Biochemist: Our target is a polymerase nucleotidyl transferase domain-containing protein from Hyphomicrobiales, possibly just one domain of it. The binder is a nanobody, and both chains are numbered sequentially.

Target: MTMRPSEALEMHRETIREILSRYPVSNPRVFGSVARGEDTEESDLDILVTPQPSLDYFELFRAQNEVGAAIGHSVDLRLDGEFSPRVLRRIQRDFTAL

Starting nanobody: QVQLQESGGGLVQPGGSLRLSCAASGSIVSISNVGWYRQAPGKQREPVAISLVYGPTAYAEPVKGRFTISRDNAQNKVYLQMNSLKPEDTAVYYCWLYDLEDAKTSWGQGTQVTVSS

Predicted complex (target, then binder):
């Protein structure tokens, strides 16, 4: 029996923060099905971060993989600037801080 | 449901060229973030080329100047032109799409590229 990503998040919250602290990103927020309490065992953990100017997009992908490995679920790590203002406002309704 | 189907892989000599193609359905390429990743034997999957809707195109350092990502919006396809191929480019290449409206990642099944001396 596998854990839901919401449960893995609660178990590994400090580890996720530690991993993200090693990359030039800040303000991690959960969105999507986990934030809405609608996740299943197959759901991704969706996290939005704010990049520092030095962030290389490939560092973002490495951070994503590292978090995923730590929690045993697929993680989508996205940047503020990837979304239009309209889409960002929609997903903001669900935000839960990490 | 988004589906991504790669084609164009194969065996090629060093210095040769290949063009990978990715046909997408269930998402619109022109308004999605798209890219190509690769996974060599015994290594983790890594990004190779990324095209963002709101941002620049980015290339991994080993492929800069040799690989070019492009889109065909009319046919809803993504391409990777790979020139000056090296044995180190041998890997399974995966099409990647992030649907900005659905906030969802999709992957293709992969196509093998083998560069042999």
């Amino acid at each position: 029996m596998t854990m839901r990503p919401s449960e893995a998040l609660e178990m590994h919250r400090e580890t996720i923060r530690e991993i993200l602290s090693r990359y030039p990103v800040s303000n991690p927020r959960v969105f999507g099905s986990v934030a809405r309490g609608e996740d299943t065992e197959e759901s991704d953990l969706d996290i939005l971060v704010t990049p520092q100017p030095s962030l290389d997009y490939f560092e973002l992908f490495r951070a994503q993989n590292e978090v995923g490995a730590a929690i045993g679920h697929s993680v989508d790590l996205r940047l503020d600037g990837e979304f239009s203002p309209r889409v960002l406002r929609r997903i903001q309704r669900d935000f839960t801080a990490l | 449901q988004v589906q991504l189907q790669e084609s164009g892989g194969g065996l090629v000599q060093p210095g040769g060229s290949l063009r990978l193609s990715c046909a997408a359905s269930g998402s619109i390429v022109s308004i999605s973030n798209v890219g190509w990743y690769r996974q060599a034997p015994g290594k983790q999957r890594e990004p190779v080329a990324i095209s963002l809707v709101y941002g620049p195109t980015a290339y991994a350092e080993p492929v800069k100047g040799r690989f070019t990502i492009s889109r065909d919006n009319a046919q809803n396809k993504v391409y990777l032109q790979m020139n000056s191929l090296k044995p180190e480019d041998t890997a399974v290449y995966y099409c990647w799409l992030y649907d900005l409206e659905d906030a969802k990642t999709s992957w293709g099944q992969g196509t093998q590229v083998t560069v042999s001396s």

What is the site like?

Structural biologist: It includes helical Tyr57, Phe58 and Phe61, a strand bearing Asp76 and Arg78, and a loop with Glu82 and Phe83 that leads into another helix. Every structure and binding outcome here is computed rather than measured.

Biochemist: Is I50V/Y59E, in CDR2, expected to enhance or reduce affinity?

Structural biologist: It is expected to reduce it sharply. The binder's Ile50 rests against target Tyr57, while its Tyr59 only grazes target Phe58. The variant has no reliable docking arrangement, and I can't separate the shortened side chain from the added charge.

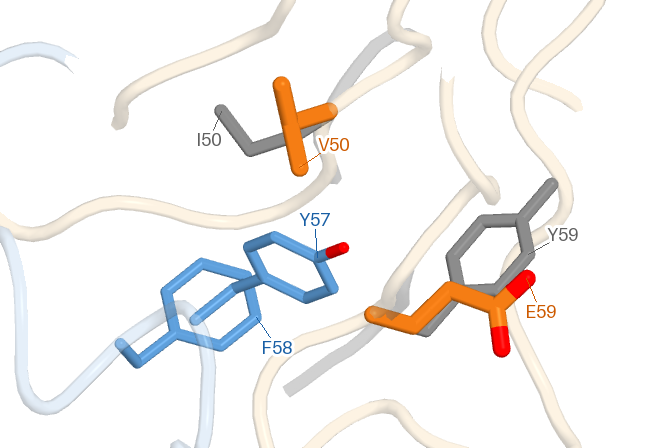
I50V/Y59E beside target Tyr57 and Phe58, with old side chains gray, new ones orange and target residues blue. Throughout, dashed lines are the polar contacts of just the one model drawn; a bond that most other predictions lack is treated as absent in the text.

Biochemist: Is Y59F/T105I predicted to bind more tightly than the parent sequence, still our starting nanobody?

Structural biologist: No, far less tightly, with no convincing complex. The binder's Thr105, in CDR3, hydrogen-bonds to target Asp76, which an isoleucine side chain cannot do. But Tyr59 loses its hydroxyl too, so either mutation could be responsible.

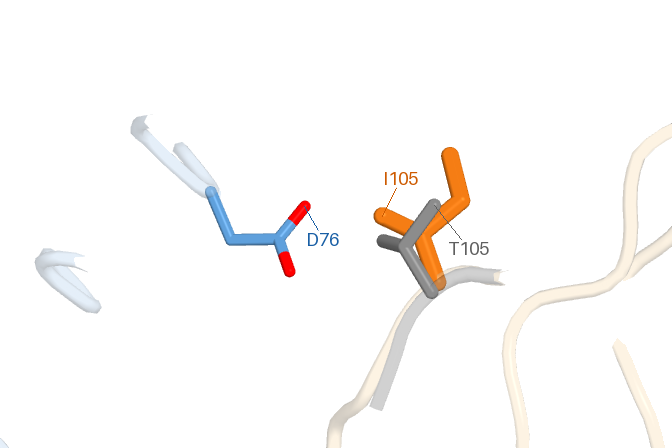
T105I overlaid on the parent's pose, near target Asp76.

Biochemist: Does Y59W/T105L weaken the modelled interaction?

Structural biologist: Yes, severely, and the placement is again uncertain. Leucine offers target Asp76 no hydrogen bond, while tryptophan adds bulk where there was little contact. Their effects remain entangled.

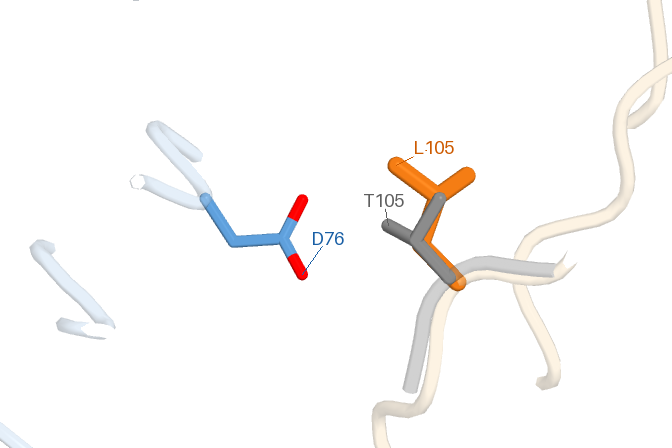
T105L overlaid on the parent's pose, near target Asp76.

Biochemist: Is Y59F alone a predicted upgrade for binding?

Structural biologist: No, a major downgrade. Removing one hydroxyl is enough to lose a dependable pose, which the faint contact with target Phe58 doesn't explain. Since each double mutant also replaced Tyr59, those losses can't be pinned on positions 50 or 105.

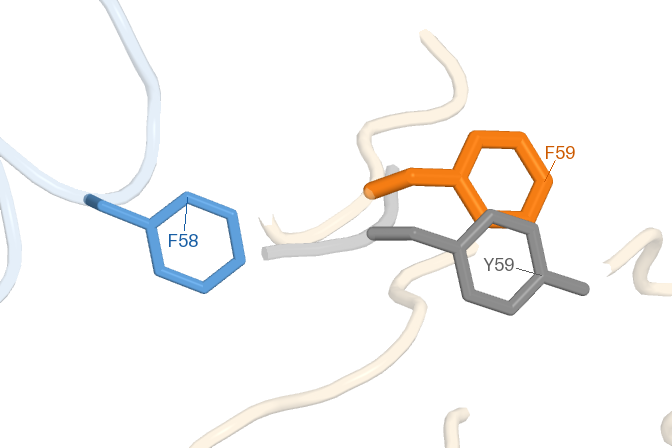
Y59F next to target Phe58.

Biochemist: For predicted binding, is A103P in CDR3 an upgrade or a downgrade?

Structural biologist: An upgrade, and it becomes the parent sequence. Alanine only brushes target Phe31 and Asp46, whereas proline settles against Phe83 and Val87. Its nonpolar ring probably covers that hydrophobic patch better and may stiffen the loop. The binder's Tyr54 also gains contact with target Glu82.

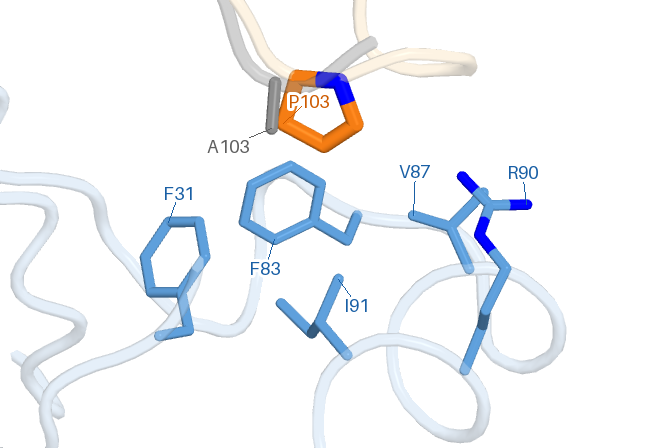
A103P among target Phe31, Phe83 and Val87.

Biochemist: Should we expect T105R to raise or lower affinity?

Structural biologist: To lower it greatly, with no trustworthy pose. Threonine hydrogen-bonds to target Asp76, and arginine could in principle pair with that acid. It may be too long, though, or be repelled by nearby target Arg78.

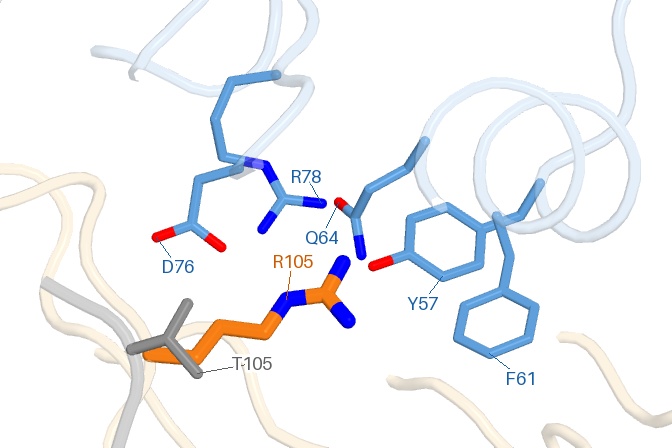
T105R overlaid on the parent's pose, near target Asp76 and Arg78.

Biochemist: Does N33G/L52I bind more tightly than the parent in the prediction?

Structural biologist: No, much less tightly, and it has no well-defined position on the target. Glycine removes the CDR1 side chain at Asn33, which hydrogen-bonds to target Glu82. Leu52, in CDR2, only skims target Tyr57 and Glu82. I suspect the missing bond, but neither mutation is isolated.

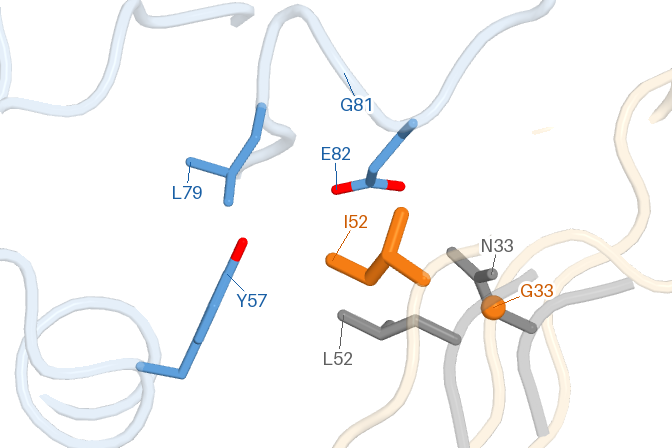
N33G/L52I near target Tyr57 and Glu82.

Biochemist: Is T105E predicted to weaken the interaction?

Structural biologist: Yes, it weakens it. The hydrogen bond to target Asp76 disappears, and glutamate finds no lasting partner. Placing one acid near another is plausibly unfavorable, although reversing the charge with arginine was no answer either.

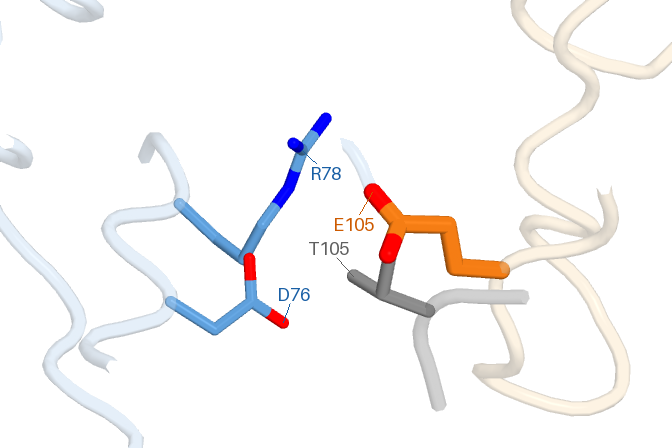
T105E near target Asp76 and Arg78.

Biochemist: Is Y98F, in CDR3, an expected upgrade over the parent?

Structural biologist: No, a steep downgrade. The binder's Tyr98 lies against target Arg78 and Phe83. Phenylalanine keeps the ring, yet no credible complex emerges. Those packing contacts don't explain why the hydroxyl would matter in this parent.

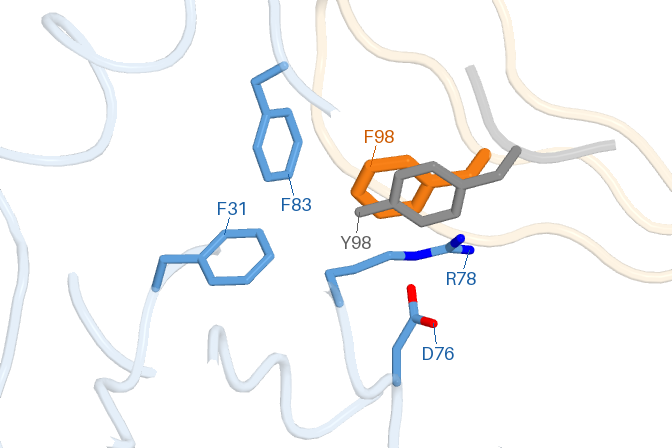
Y98F near target Arg78 and Phe83.

Biochemist: Is Y54K, in CDR2, an upgrade or a downgrade for modelled binding?

Structural biologist: An upgrade, so it joins A103P in the parent. Tyrosine leans on target Glu82, while lysine only lightly touches Gly81, Glu82 and Phe83. Contacts alone don't account for the gain. A positive charge may suit this acidic loop, though no salt bridge appears.

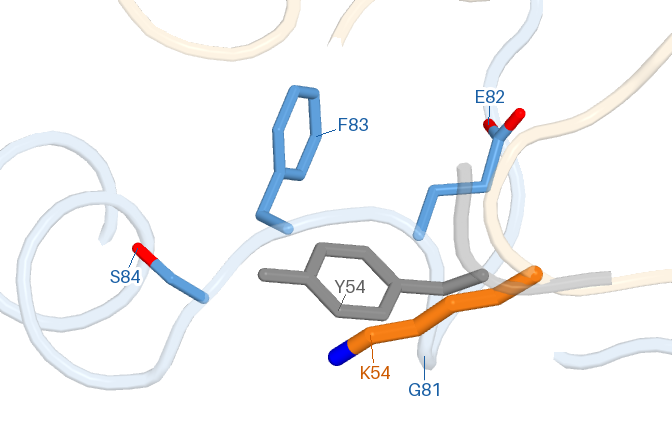
Y54K beside target Gly81, Glu82 and Phe83.

Biochemist: Is P103L expected to be affinity-enhancing or affinity-reducing?

Structural biologist: Expected to be reducing. Leucine keeps target Phe83 and reaches Phe31, but gives up proline's contact with Val87. That suggests shape matters on this patch as well as hydrophobicity.

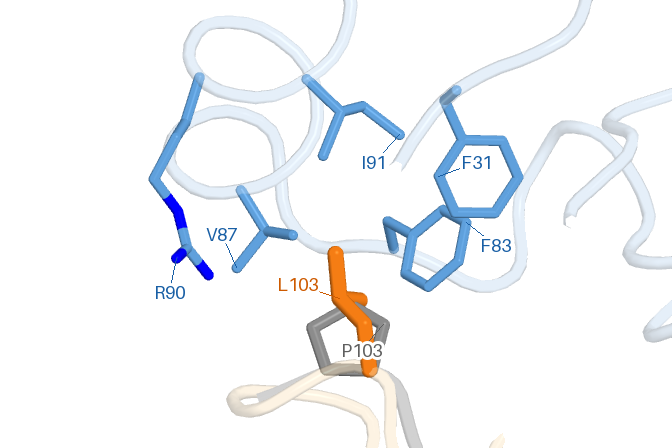
P103L among target Phe31, Phe83 and Val87.

Biochemist: Is the CDR2 variant L52H/G55L predicted to bind more tightly?

Structural biologist: Yes, more tightly, and both mutations carry forward. Where Leu52 made glancing contacts, histidine presses against target Tyr57 and Glu82 and hydrogen-bonds to the latter. The binder's Gly55 had no consistent partner, but leucine there meets the target's Leu55, Tyr57 and Leu79.

Both look useful, and I can't divide the credit. Elsewhere, binder Glu101 gains a hydrogen bond to target Ser84, while Thr105 loses its bond to Asp76, so that bond seems dispensable here.

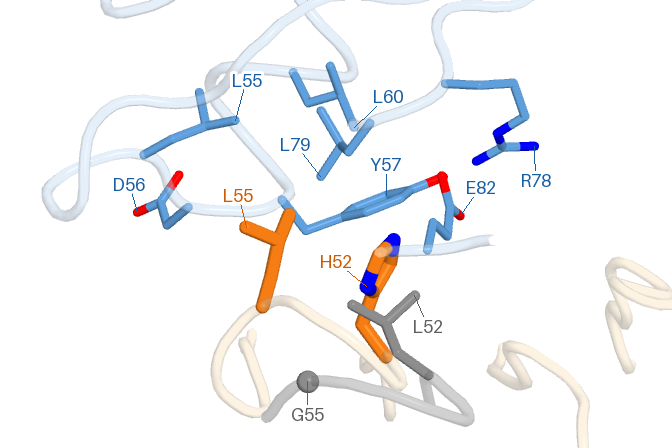
L52H/G55L near target Leu55, Tyr57, Leu79 and Glu82.

Biochemist: Does N33I/K54Y weaken the computed interaction?

Structural biologist: Yes, greatly. Isoleucine still touches target Glu82 but lacks asparagine's hydrogen bond, and position 54 trades lysine's contact with Gly81 for tyrosine's with Glu82 and Phe83. Thr105 regains its bond to target Asp76, but binder Pro47 and Leu55 both lose target Tyr57, and the two Leu55 residues separate. Either mutation could be behind this rearrangement.

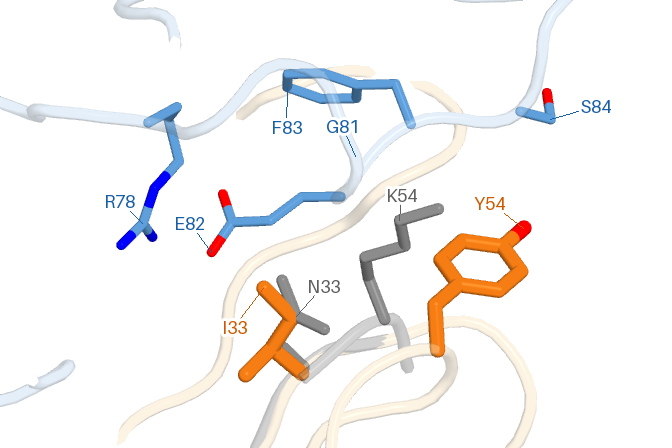
N33I/K54Y near target Gly81, Glu82 and Phe83, with the old binder overlaid on the new pose.

Biochemist: Is P103I a predicted upgrade over the parent?

Structural biologist: Yes, it's an upgrade, and it enters the parent sequence. Isoleucine keeps target Phe83 and Val87 and adds Phe31. Leucine, in an earlier parent, missed Val87, so branching nearer the backbone may be what fits all three. Meanwhile, binder Tyr98 shifts its packing from target Phe83 to Asp76, and Glu101 loses its bond to Ser84.

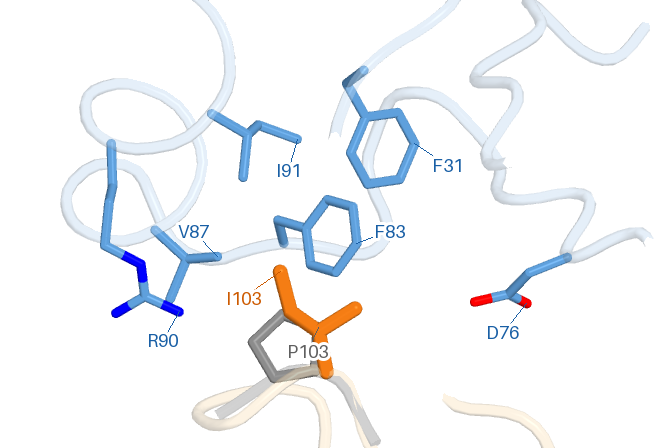
P103I among target Phe31, Phe83 and Val87.

Biochemist: For expected binding, is L55K an upgrade or a downgrade?

Structural biologist: A large downgrade. Lysine keeps target Leu79 but abandons Leu55 and Tyr57, turning toward Gly81 and Glu82 and hydrogen-bonding to the backbone of Asp80. The binder's Lys54 and Tyr98 gain contacts, but His52 and Val53 lose hold of target Glu82. The new bond apparently can't repay the lost hydrophobic packing and the disturbed CDR2.

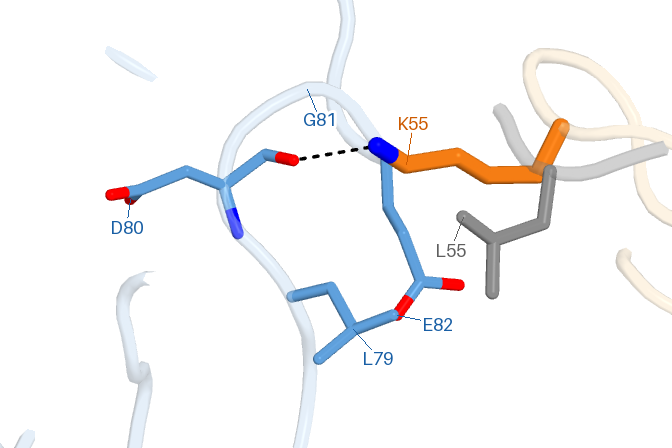
L55K near target Leu79, Asp80, Gly81 and Glu82, with the old binder overlaid on the new pose.

Biochemist: Is I50L expected to enhance or reduce affinity?

Structural biologist: To reduce it substantially. Leucine keeps target Tyr57 and adds Phe58. Binder Glu101 recovers its bond to target Ser84, while Val53 loses Glu82. These exchanges hardly explain so large a drop, though the different branching may displace CDR2.

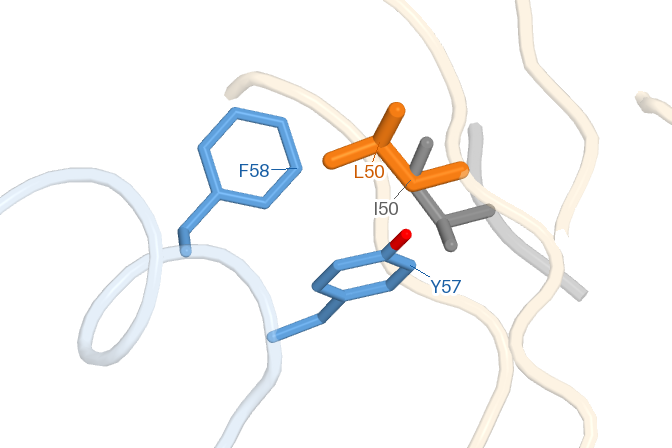
I50L against target Tyr57 and Phe58.

Biochemist: Does I50F bind more tightly than the parent, as modelled?

Structural biologist: No, far less tightly. The ring also reaches both target Tyr57 and Phe58, but binder Pro47 and Trp96 lose their contacts with Tyr57. I infer that position 50 needs a precise fit, since both replacements touch more of the target yet fare worse.

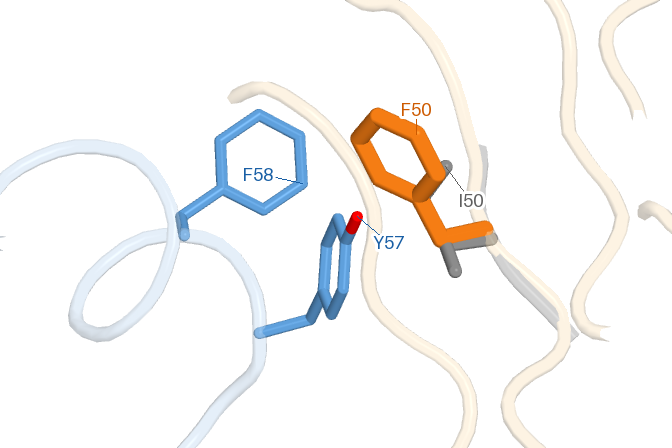
I50F against target Tyr57 and Phe58.

Biochemist: In the current parent, is Y98F predicted to weaken the interaction?

Structural biologist: No, it is essentially unaffected, and the parent keeps tyrosine. Phenylalanine loses the hydrogen bond to target Asp76 but still packs against Asp76 and Arg78. The same mutation was very damaging earlier, so perhaps the contacts gained since then make the hydroxyl expendable.

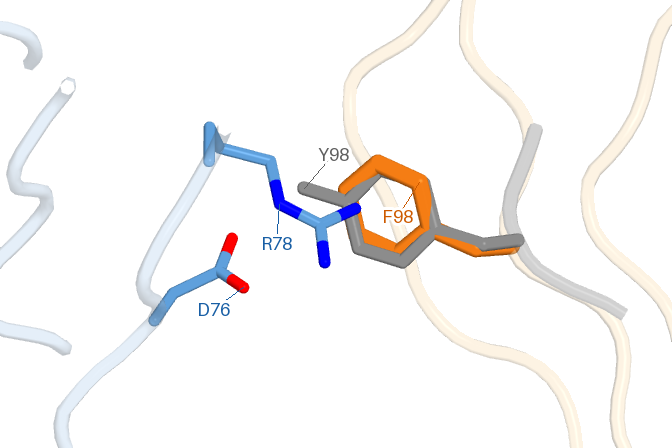
Y98F beside target Asp76 and Arg78.

Biochemist: Which design is best overall?

Structural biologist: The one carrying L52H/Y54K/G55L/A103I. It has a confidently modelled interface and is predicted to bind far better than the starting nanobody.

Its sequence: QVQLQESGGGLVQPGGSLRLSCAASGSIVSISNVGWYRQAPGKQREPVAISHVKLPTAYAEPVKGRFTISRDNAQNKVYLQMNSLKPEDTAVYYCWLYDLEDIKTSWGQGTQVTVSS

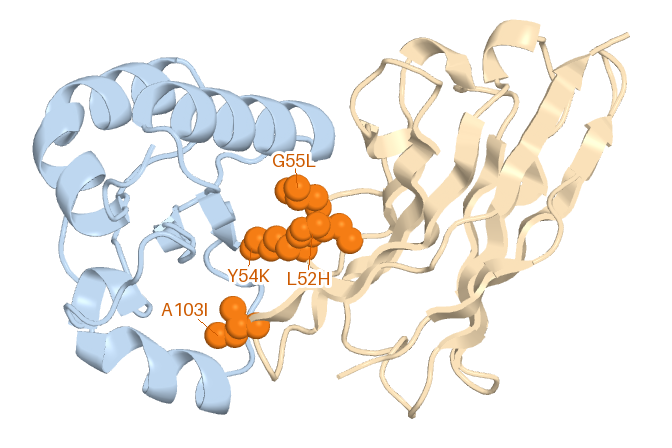
The whole final complex, with the target pale blue, the binder pale orange and side chains that differ from the start as orange spheres.

Biochemist: So what does this target want from a binder?

Structural biologist: The predictions favor well-fitted hydrophobic side chains on two patches. The binder's Tyr37, Pro47, Ile50, Ala58, Ala60 and Trp96 cover the target's Tyr57, Phe58 and Phe61, with binder Leu55 extending to target Leu55 and Leu79. On the other patch, Ile103 spans target Phe31, Phe83 and Val87, with Leu100 also on Phe83.

Between them, they favor hydrogen-bond donors for target Glu82, namely Asn33 and His52, with Lys54 nearby. An aromatic ring at binder position 98 lies against target Asp76 and Arg78, with tyrosine the safer choice. Binder Glu101 forms a salt bridge with target Arg86, though no mutation tests it.

They disfavor leucine or phenylalanine at binder position 50, lysine at 55, leucine at 103 and, in the early parents at least, replacing Tyr59 or putting a charge at 105. An added contact is a poor bargain when its neighbors lose theirs.